# Mutating a helical minibinder against a DUF2190 family protein

The target, a DUF2190 family protein from Nocardioides: MADYLPKYFRGPKPNITVGAGGITGGKLLEHDGTVTAAGSKTVIGVAGHDQVAGKAVTYFPLPGNVHRLMAGTGGVTAGDLVKADAAGNVVTATSGTDAAEAIIGTALTTATATNVAEILGK

The starting binder, 93 residues long: SRARRIRRLQRKIRGARAEIRAALRVVTRTVNELEDLEKALKKAEKKGKHSKRARRLRRQIRRVQRRIDNQYDFVGVLFNNLDNLQRALRALQ

Modelled complex:
Amino acid sequence: MADYLPKYFRGPKPNITVGAGGITGGKLLEHDGTVTAAGSKTVIGVAGHDQVAGKAVTYFPLPGNVHRLMAGTGGVTAGDLVKADAAGNVVTATSGTDAAEAIIGTALTTATATNVAEILGK
Amino acid sequence: SRARRIRRLQRKIRGARAEIRAALRVVTRTVNELEDLEKALKKAEKKGKHSKRARRLRRQIRRVQRRIDNQYDFVGVLFNNLDNLQRALRALQ
């Protein structure tokens, strides 16, 4: 698993209380501080480090930044729109099939499953 | 030999990843400290929003926030080194 830092980031590093199950750095977060559900419409950003449930984690918001995110099942291809999977990774999204609110960014690089892609956050 | 150089780079990559993980554990501890200070500030503000203790805690919080930023800058240096090692390994494969 790749250790996490965004490739390019500007702006605040806010905190959120980690929800049930804890969080690992580099995983996508729900609005309630848990790892994302598949196809989440309420992704807030990427956990910057590991933390246990009930304690604060620093996270990197998605918009306008380039993140290093693990590709889930099926991988991602450069140019793909991407959405969250249930492990806090990114998978290819299909415009017209996936809700617009579930699209969290665009893949800048190709990565097979378990490898890291660079994602321009939306 | 190529094989020997590949193994040496793989060892260096494992070491670089370990350094990144150690640096991120420091971030976790520092964020825990920040959270404790924020809880203490909330408690102090109930007794006087502009008290001497509340002002002291706000200064401490700002210092800890800067420490977290500096720690992430250091993590960035470690990631640049890892990226360089990974590029060198790919060039041999």
């Amino acid at each position: 698993m790749a250790d996490y830092l965004p490739k390019y980031f500007r702006g605040p590093k806010p905190n959120i209380t980690v929800g049930a199950g804890g969080i690992t750095g580099g995983k996508l977060l729900e609005h309630d501080g848990t790892v994302t559900a598949a196809g989440s419409k309420t992704v807030i950003g990427v956990a910057g480090h590991d933390q246990v449930a009930g304690k604060a984690v620093t996270y990197f918001p998605l918009p306008g930044n380039v993140h290093r995110l693990m590709a889930g099942t099926g991988g991602v291809t450069a140019g793909d729109l991407v959405k969250a999977d249930a492990a806090g990774n990114v998978v290819t999204a299909t415009s017209g099939t996936d809700a617009a609110e579930a699209i969290i960014g665009t893949a800048l690089t190709t990565a097979t499953a378990t490898n890291v892609a660079e994602i321009l956050g939306k | 030999s190529r094989a020997r150089r590949i193994r040496r780079l793989q060892r260096k990559i494992r070491g670089a990843r370990a350094e990144i993980r150690a640096a991120l554990r420091v971030v976790t501890r520092t964020v825990n400290e920040l959270e404790d200070l924020e809880k203490a500030l909330k408690k102090a503000e109930k007794k006087g929003k502009h008290s001497k203790r509340a002002r002291r805690l706000r200064r401490q919080i700002r210092r800890v926030q800067r420490r977290i930023d500096n720690q992430y800058d250091f993590v960035g240096v470690l990631f640049n080194n890892l990226d360089n090692l990974q590029r060198a390994l790919r060039a041999l494969q």

The site spans target loops (Asp3 to Leu5, Lys13, Gly48 to Gln51) and strands (Lys55, Ala56, Phe60, Arg68). Binder helix 1 runs past target Asp3, His49 and Ala56, while helix 2 covers target Leu5, Lys13 and Phe60.

All structures and binding effects here are computed, not measured. Each mutant is compared with its parent, the best design up to that point.

## 1. L24N+V75T

Problem: How does L24N+V75T, one polar substitution in each helix, fare?

Solution: The calculation strongly disfavors it and finds no reliable binding pose. In the parent, binder Leu24 rests against target Asp3, and binder Val75 against target Leu5. Threonine may suit that leucine poorly, though the two effects cannot be separated.

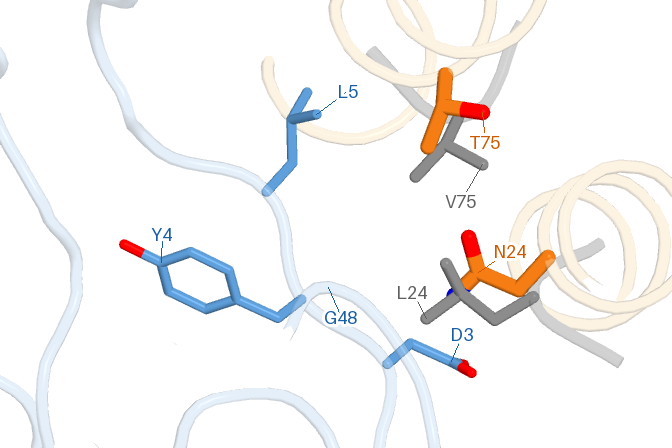
L24N+V75T near target Asp3 and Leu5, with old side chains gray, new ones orange and target residues blue. Dashes in these pictures mark polar contacts in a single prediction; a bond that most other predictions lack is treated as absent in the text.

## 2. I20V+D69M+F79Q

Problem: What follows from I20V+D69M+F79Q?

Solution: It is heavily disfavored, and its placement is uncertain. The parent's Ile20 contacts target Asp3, its Phe79 covers target Asp3 to Leu5, and its Asp69 forms a salt bridge with target Lys13. Methionine cannot keep that charge pair, which may contribute.

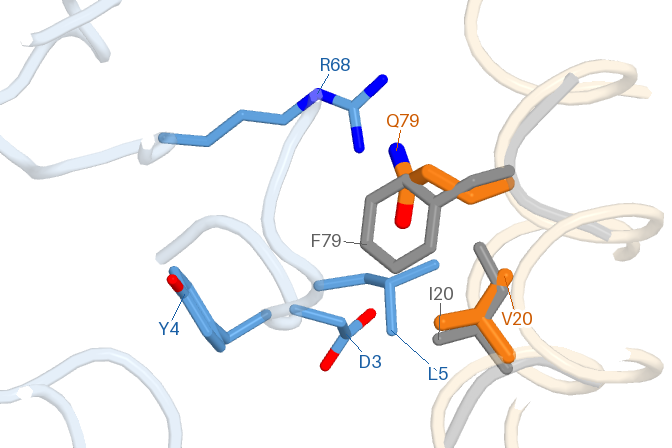
F79Q and I20V, overlaid on the parent's pose, near target Asp3, Tyr4 and Leu5.

## 3. R21K+V31I+N32V

Problem: Does R21K+V31I+N32V, all in helix 1, help or hurt?

Solution: The calculation strongly disfavors it, yielding no dependable complex. The parent's Arg21 only grazes target Asp3, but its Val31 sits against target His49 and Ala56, and its Asn32 hydrogen-bonds to target Gln51. Valine's side chain cannot make that bond, and isoleucine may crowd position 31.

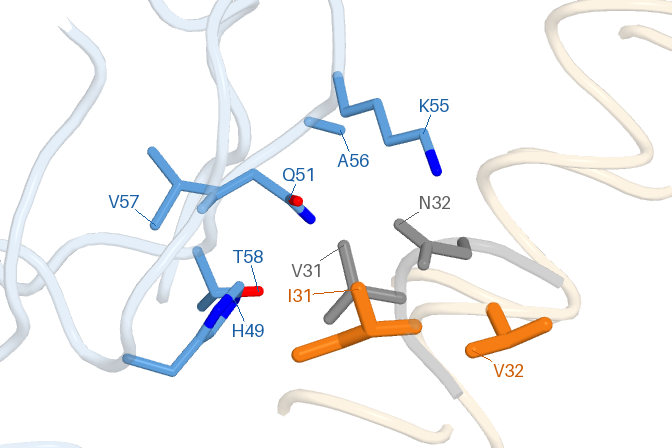
V31I and N32V near target His49, Gln51 and Ala56.

## 4. L24N+F79Q

Problem: How does L24N+F79Q compare with the parent?

Solution: This pair is strongly disfavored, with no trustworthy pose. Amides replace two hydrophobic binder side chains that lie on the target's Asp3 to Leu5 stretch, but those contacts alone do not establish the cause.

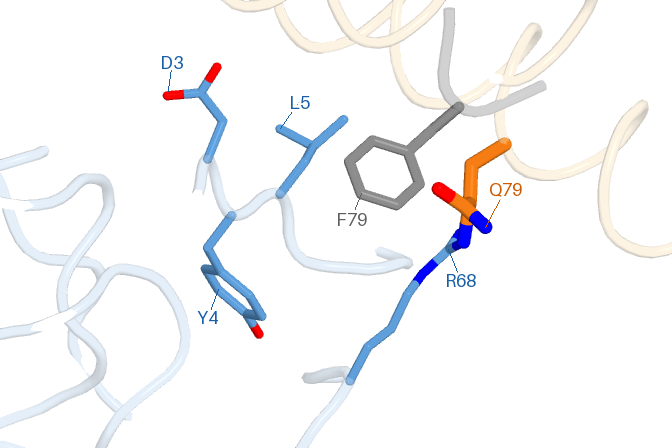
F79Q beside target Asp3, Tyr4, Leu5 and Arg68.

## 5. L34V+E35K+F79N

Problem: What does the calculation make of L34V+E35K+F79N?

Solution: It disfavors the mutant by a wide margin and cannot place it reliably. The parent's Leu34 brushes target Asn15, while its Glu35 lies against target Lys55 and bonds to the Ala56 backbone. A lysine there may repel target Lys55, and binder Asn79 offers less packing surface than phenylalanine.

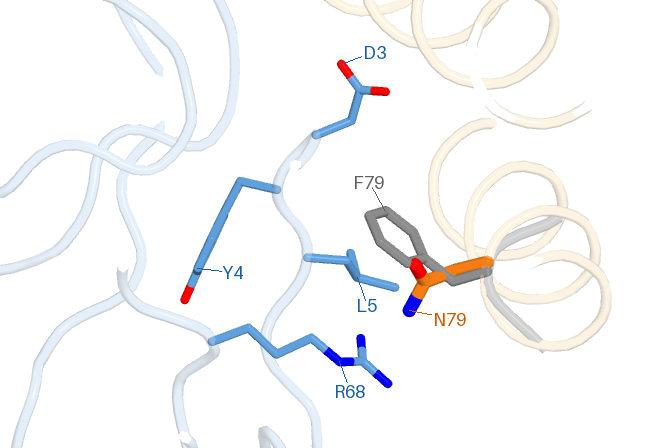
F79N, superimposed on the parent's pose, near target Asp3, Tyr4 and Leu5.

## 6. L24N+E35D+F79Q

Problem: How does L24N+E35D+F79Q fare?

Solution: It is strongly favored by the calculation and becomes the parent. Binder Asn24 hydrogen-bonds to target Asp3, binder Asp35 keeps the contacts with target Lys55 and Ala56, and binder Gln79 rests on target Leu5.

The pose shifts. Binder Leu34 settles on target Asn15, and binder Asp69 meets target Pro12 and the Lys13 backbone. Binder Ile20 gives up packing with target Asp3, while binder Val27 and Thr28 loosen from target His49.

Only E35D distinguishes this from mutant 4, so it makes the difference in this background. The shorter acid may draw the helix into a better fit while preserving the backbone hydrogen bond.

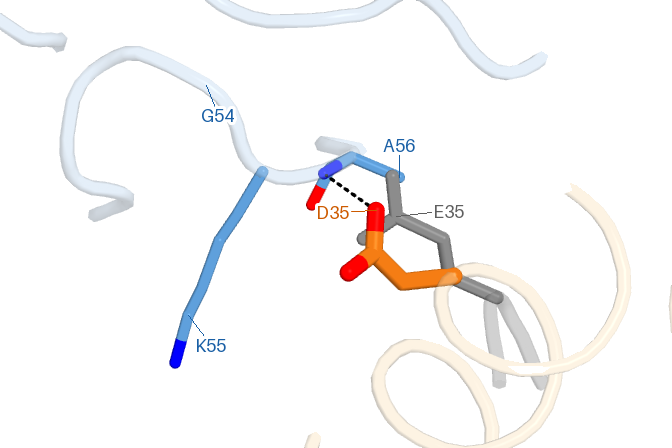
E35D beside target Gly54, Lys55 and Ala56.

## 7. D35E+E38F+D69N

Problem: What is the effect of D35E+E38F+D69N on the new parent?

Solution: The mutant is sharply disfavored and lacks a credible pose. Restoring binder Glu35 undoes the shortening beside target Ala56, a likely cause given mutant 4. The other mutations remove charges from binder Glu38, at the edge of target Ala56, and binder Asp69, beside target Lys13.

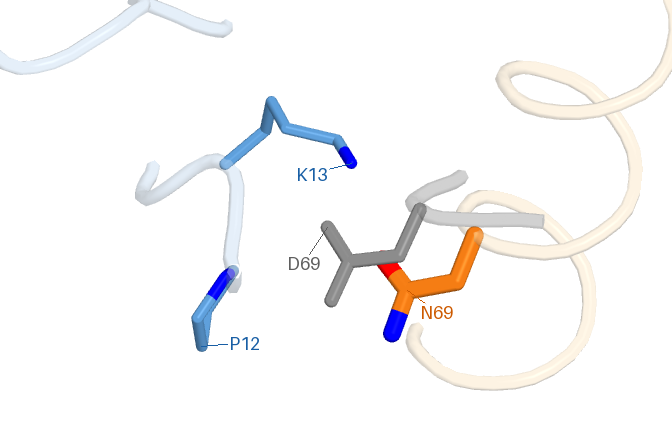
D69N, laid over the parent's pose, near target Pro12 and Lys13.

## 8. E38N+D69N+Q79F

Problem: Is E38N+D69N+Q79F favored or disfavored?

Solution: It is strongly disfavored, with no reliable complex despite keeping binder Asp35. Neutralizing binder Asp69 may reduce attraction to target Lys13, or phenylalanine may fit target Leu5 less well in the shifted pose.

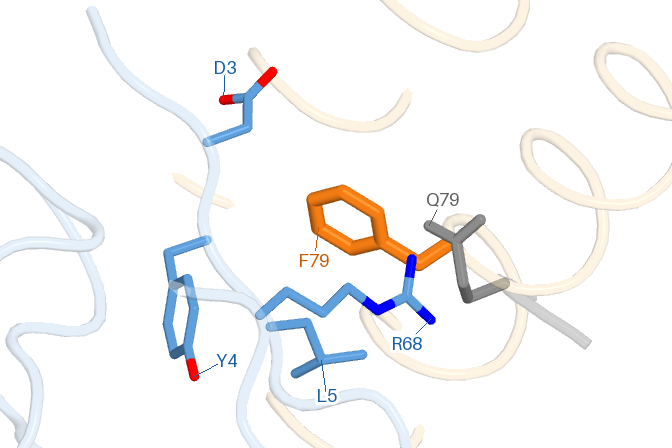
Q79F near target Asp3, Tyr4, Leu5 and Arg68.

## 9. L34N+E38Y

Problem: What happens with L34N+E38Y, one turn apart on helix 1?

Solution: The calculation heavily disfavors it and leaves its position unresolved. The parent's Leu34 lies against target Asn15, and its Glu38 hardly reaches target Ala56. Lost leucine packing or added aromatic bulk could be responsible.

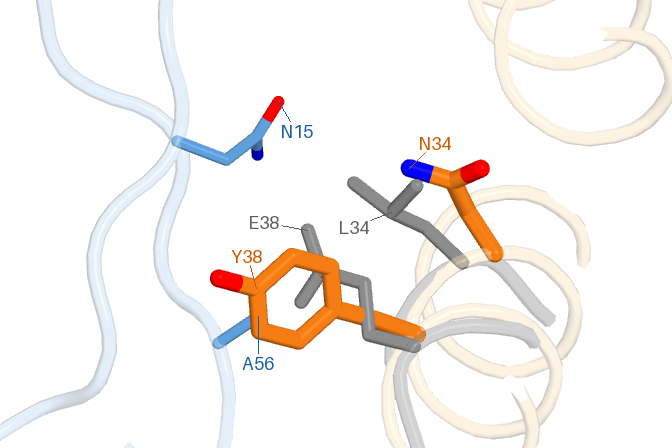
L34N+E38Y, overlaid on the parent's pose, with target Asn15 and Ala56.

## 10. V27N+D73H

Problem: Where does V27N+D73H stand against the parent?

Solution: It is disfavored by a large margin, without a convincing pose. The parent's Val27 only skims target His49, whereas its Asp73 forms a salt bridge with target Lys13. Mostly neutral histidine would probably forfeit that pairing.

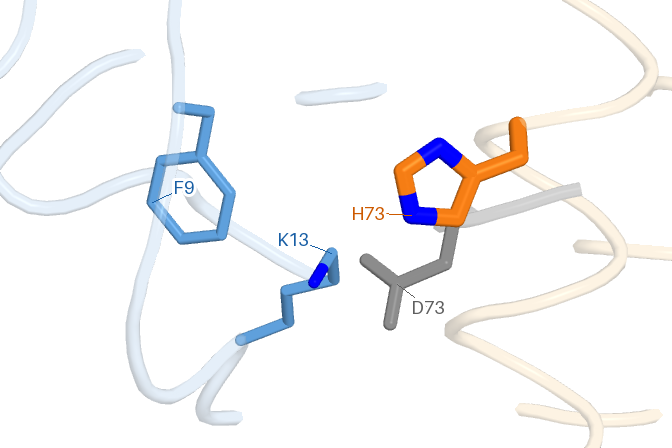
D73H beside target Phe9 and Lys13.

## 11. N24K+Y72F+G76E

Problem: How does the design respond to N24K+Y72F+G76E?

Solution: The calculation strongly disfavors the change. Binder Glu76 gains a salt bridge with target Arg68, and binder Phe72 still covers target Lys13, Thr58 and Phe60. However, the pose moves, and binder positions 24 and 35 lose their hydrogen bonds to target Asp3 and Ala56. Those losses may outweigh the new charge pair.

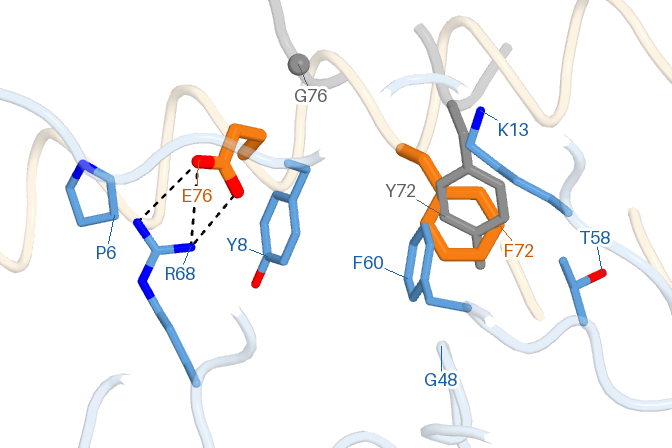
Y72F and G76E among target Tyr8, Lys13, Phe60 and Arg68.

## 12. T28V+K43R

Problem: What does T28V+K43R, in helix 1, do?

Solution: Favored by the calculation, it becomes the parent. Binder Val28 nestles against target His49, where threonine had no lasting contact. Binder Val31 also gains target Val57, and binder Asn32 hydrogen-bonds to target Gln51. Binder position 43 makes no steady contact either way, so swapping a hydroxyl for a methyl beside the histidine ring is the likelier cause, though it is not tested alone.

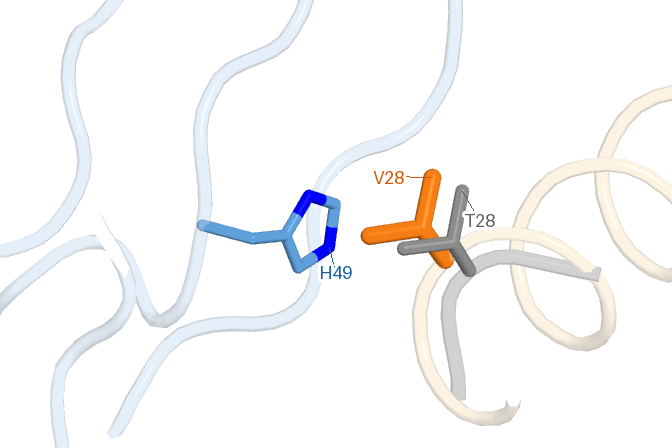
T28V beside target His49.

## 13. Y72F+V75I+G76W

Problem: Does Y72F+V75I+G76W, all in helix 2, help or hurt?

Solution: It is disfavored. Binder Phe72 and Trp76 reach target Phe9, and binder Ile75 stays on target Leu5. Around target Lys13, binder Asp73 loses its salt bridge, while binder Asp69 trades its backbone hydrogen bond for one. The extra hydrophobic contact apparently does not repay this rearrangement.

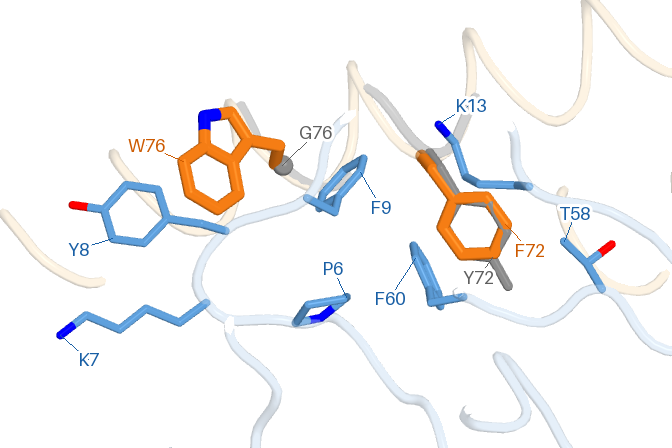
Y72F and G76W near target Phe9, Lys13, Thr58 and Phe60.

## 14. K39R+D83N

Problem: How does K39R+D83N fare?

Solution: The calculation disfavors it. Binder Arg39 keeps lysine's hydrogen bond to the target Gly54 backbone, but binder Asn83 loses aspartate's faint contact with target Arg68. Binder Val31 and Asn32 also release target Val57 and Gln51, which may explain the decline.

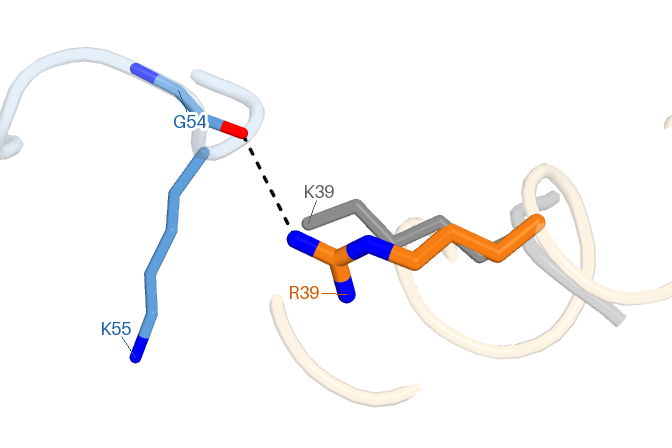
K39R beside target Gly54 and Lys55.

## 15. E38K+I68L+G76T

Problem: What results from E38K+I68L+G76T?

Solution: This mutant is strongly disfavored. Binder Thr76 gains packing with target Leu5 and binder Lys38 stays peripheral, but binder Leu68 only grazes target Thr58, where isoleucine sat firmly. Binder Val31 loses target His49 and Val57, and binder Leu34 loses target Asn15, suggesting a looser fit along both helices.

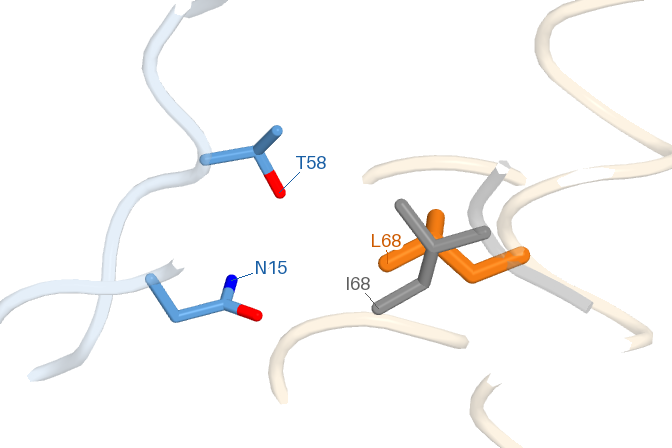
I68L near target Asn15 and Thr58.

## 16. N24Y+Y72F

Problem: Is N24Y+Y72F favored or disfavored?

Solution: It is heavily disfavored. Binder Tyr24 trades the hydrogen bond to target Asp3 for packing and a backbone bond with target Tyr4, while binder Phe72 keeps tyrosine's packing partners. The Asp3 bond may matter, but the contacts do not explain so large a drop.

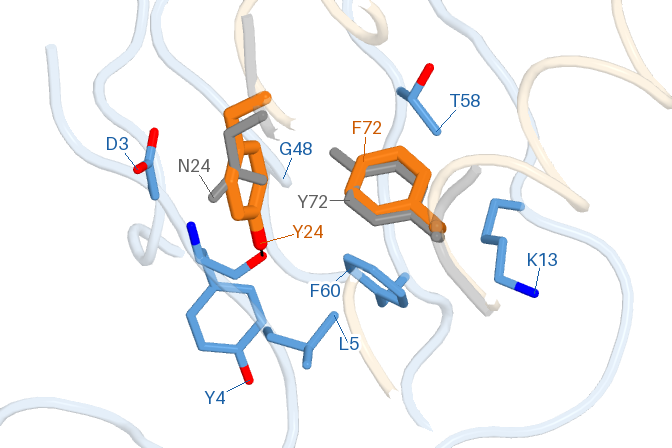
N24Y+Y72F with target Asp3, Tyr4, Lys13 and Phe60.

## 17. I68L+D73M

Problem: What does I68L+D73M, in helix 2, do?

Solution: The calculation strongly disfavors it and settles on no dependable pose. Methionine cannot replace binder Asp73's salt bridge with target Lys13, and leucine may again fit target Thr58 less well than isoleucine.

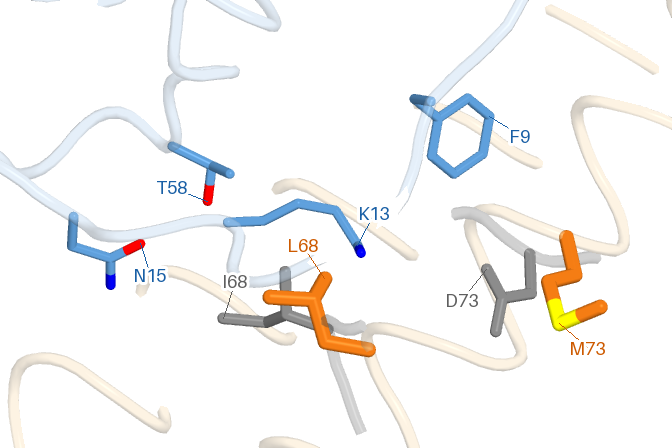
I68L+D73M near target Phe9, Lys13, Asn15 and Thr58.

## 18. L34I+K39R+Q79E

Problem: How does L34I+K39R+Q79E compare with the parent?

Solution: It is disfavored. Binder Ile34 contacts target Ala56 instead of Asn15, and binder Arg39 loses the bond to target Gly54. Binder Glu79 stays on target Leu5, and a new hydrogen bond from binder Gln65 to target Asn15 seems too little compensation.

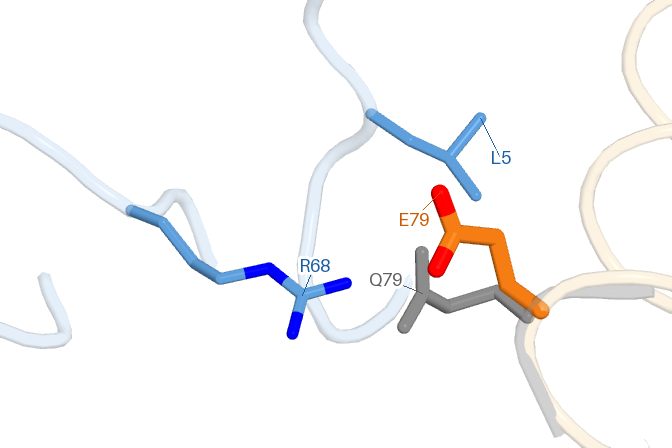
Q79E beside target Leu5 and Arg68.

## What this target wants from a binder

The best design is mutant 12, which carries L24N+T28V+E35D+K43R+F79Q. It is strongly favored over the start, and its interface is predicted with confidence.

Its sequence: SRARRIRRLQRKIRGARAEIRAANRVVVRTVNELDDLEKALKRAEKKGKHSKRARRLRRQIRRVQRRIDNQYDFVGVLQNNLDNLQRALRALQ

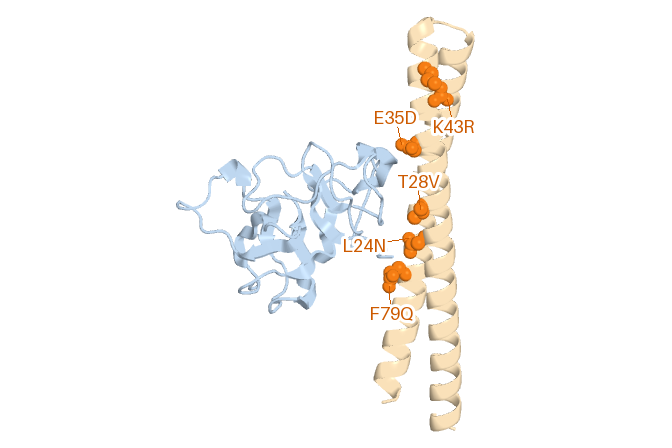
The final complex, with the target pale blue, the binder pale orange and side chains that differ from the start as orange spheres.

On binder helix 1, the predictions most clearly favor a short acid at position 35, beside target Lys55 and the Ala56 backbone. They also favor aliphatic binder residues (Val28, Val31, Leu34) against target His49, Val57 and Asn15. Around these, binder Asn24, Asn32 and Lys39 supply hydrogen bonds to target Asp3, Gln51 and Gly54, respectively.

On helix 2, the favored binder places Ile68 and Tyr72 over target Thr58, with the tyrosine also covering target Lys13 and Phe60. Its acids at 69 and 73 engage target Lys13, and its Val75 and Gln79 cover target Leu5.

The predictions argue against lengthening binder Asp35, neutralizing Asp69 or Asp73, or enlarging Asn24 or Gly76. Even the conservative I68L, Y72F and K39R appear only in disfavored mutants. Apart from the comparison at position 35, these lessons come from combined mutations, so each residue's share remains an inference.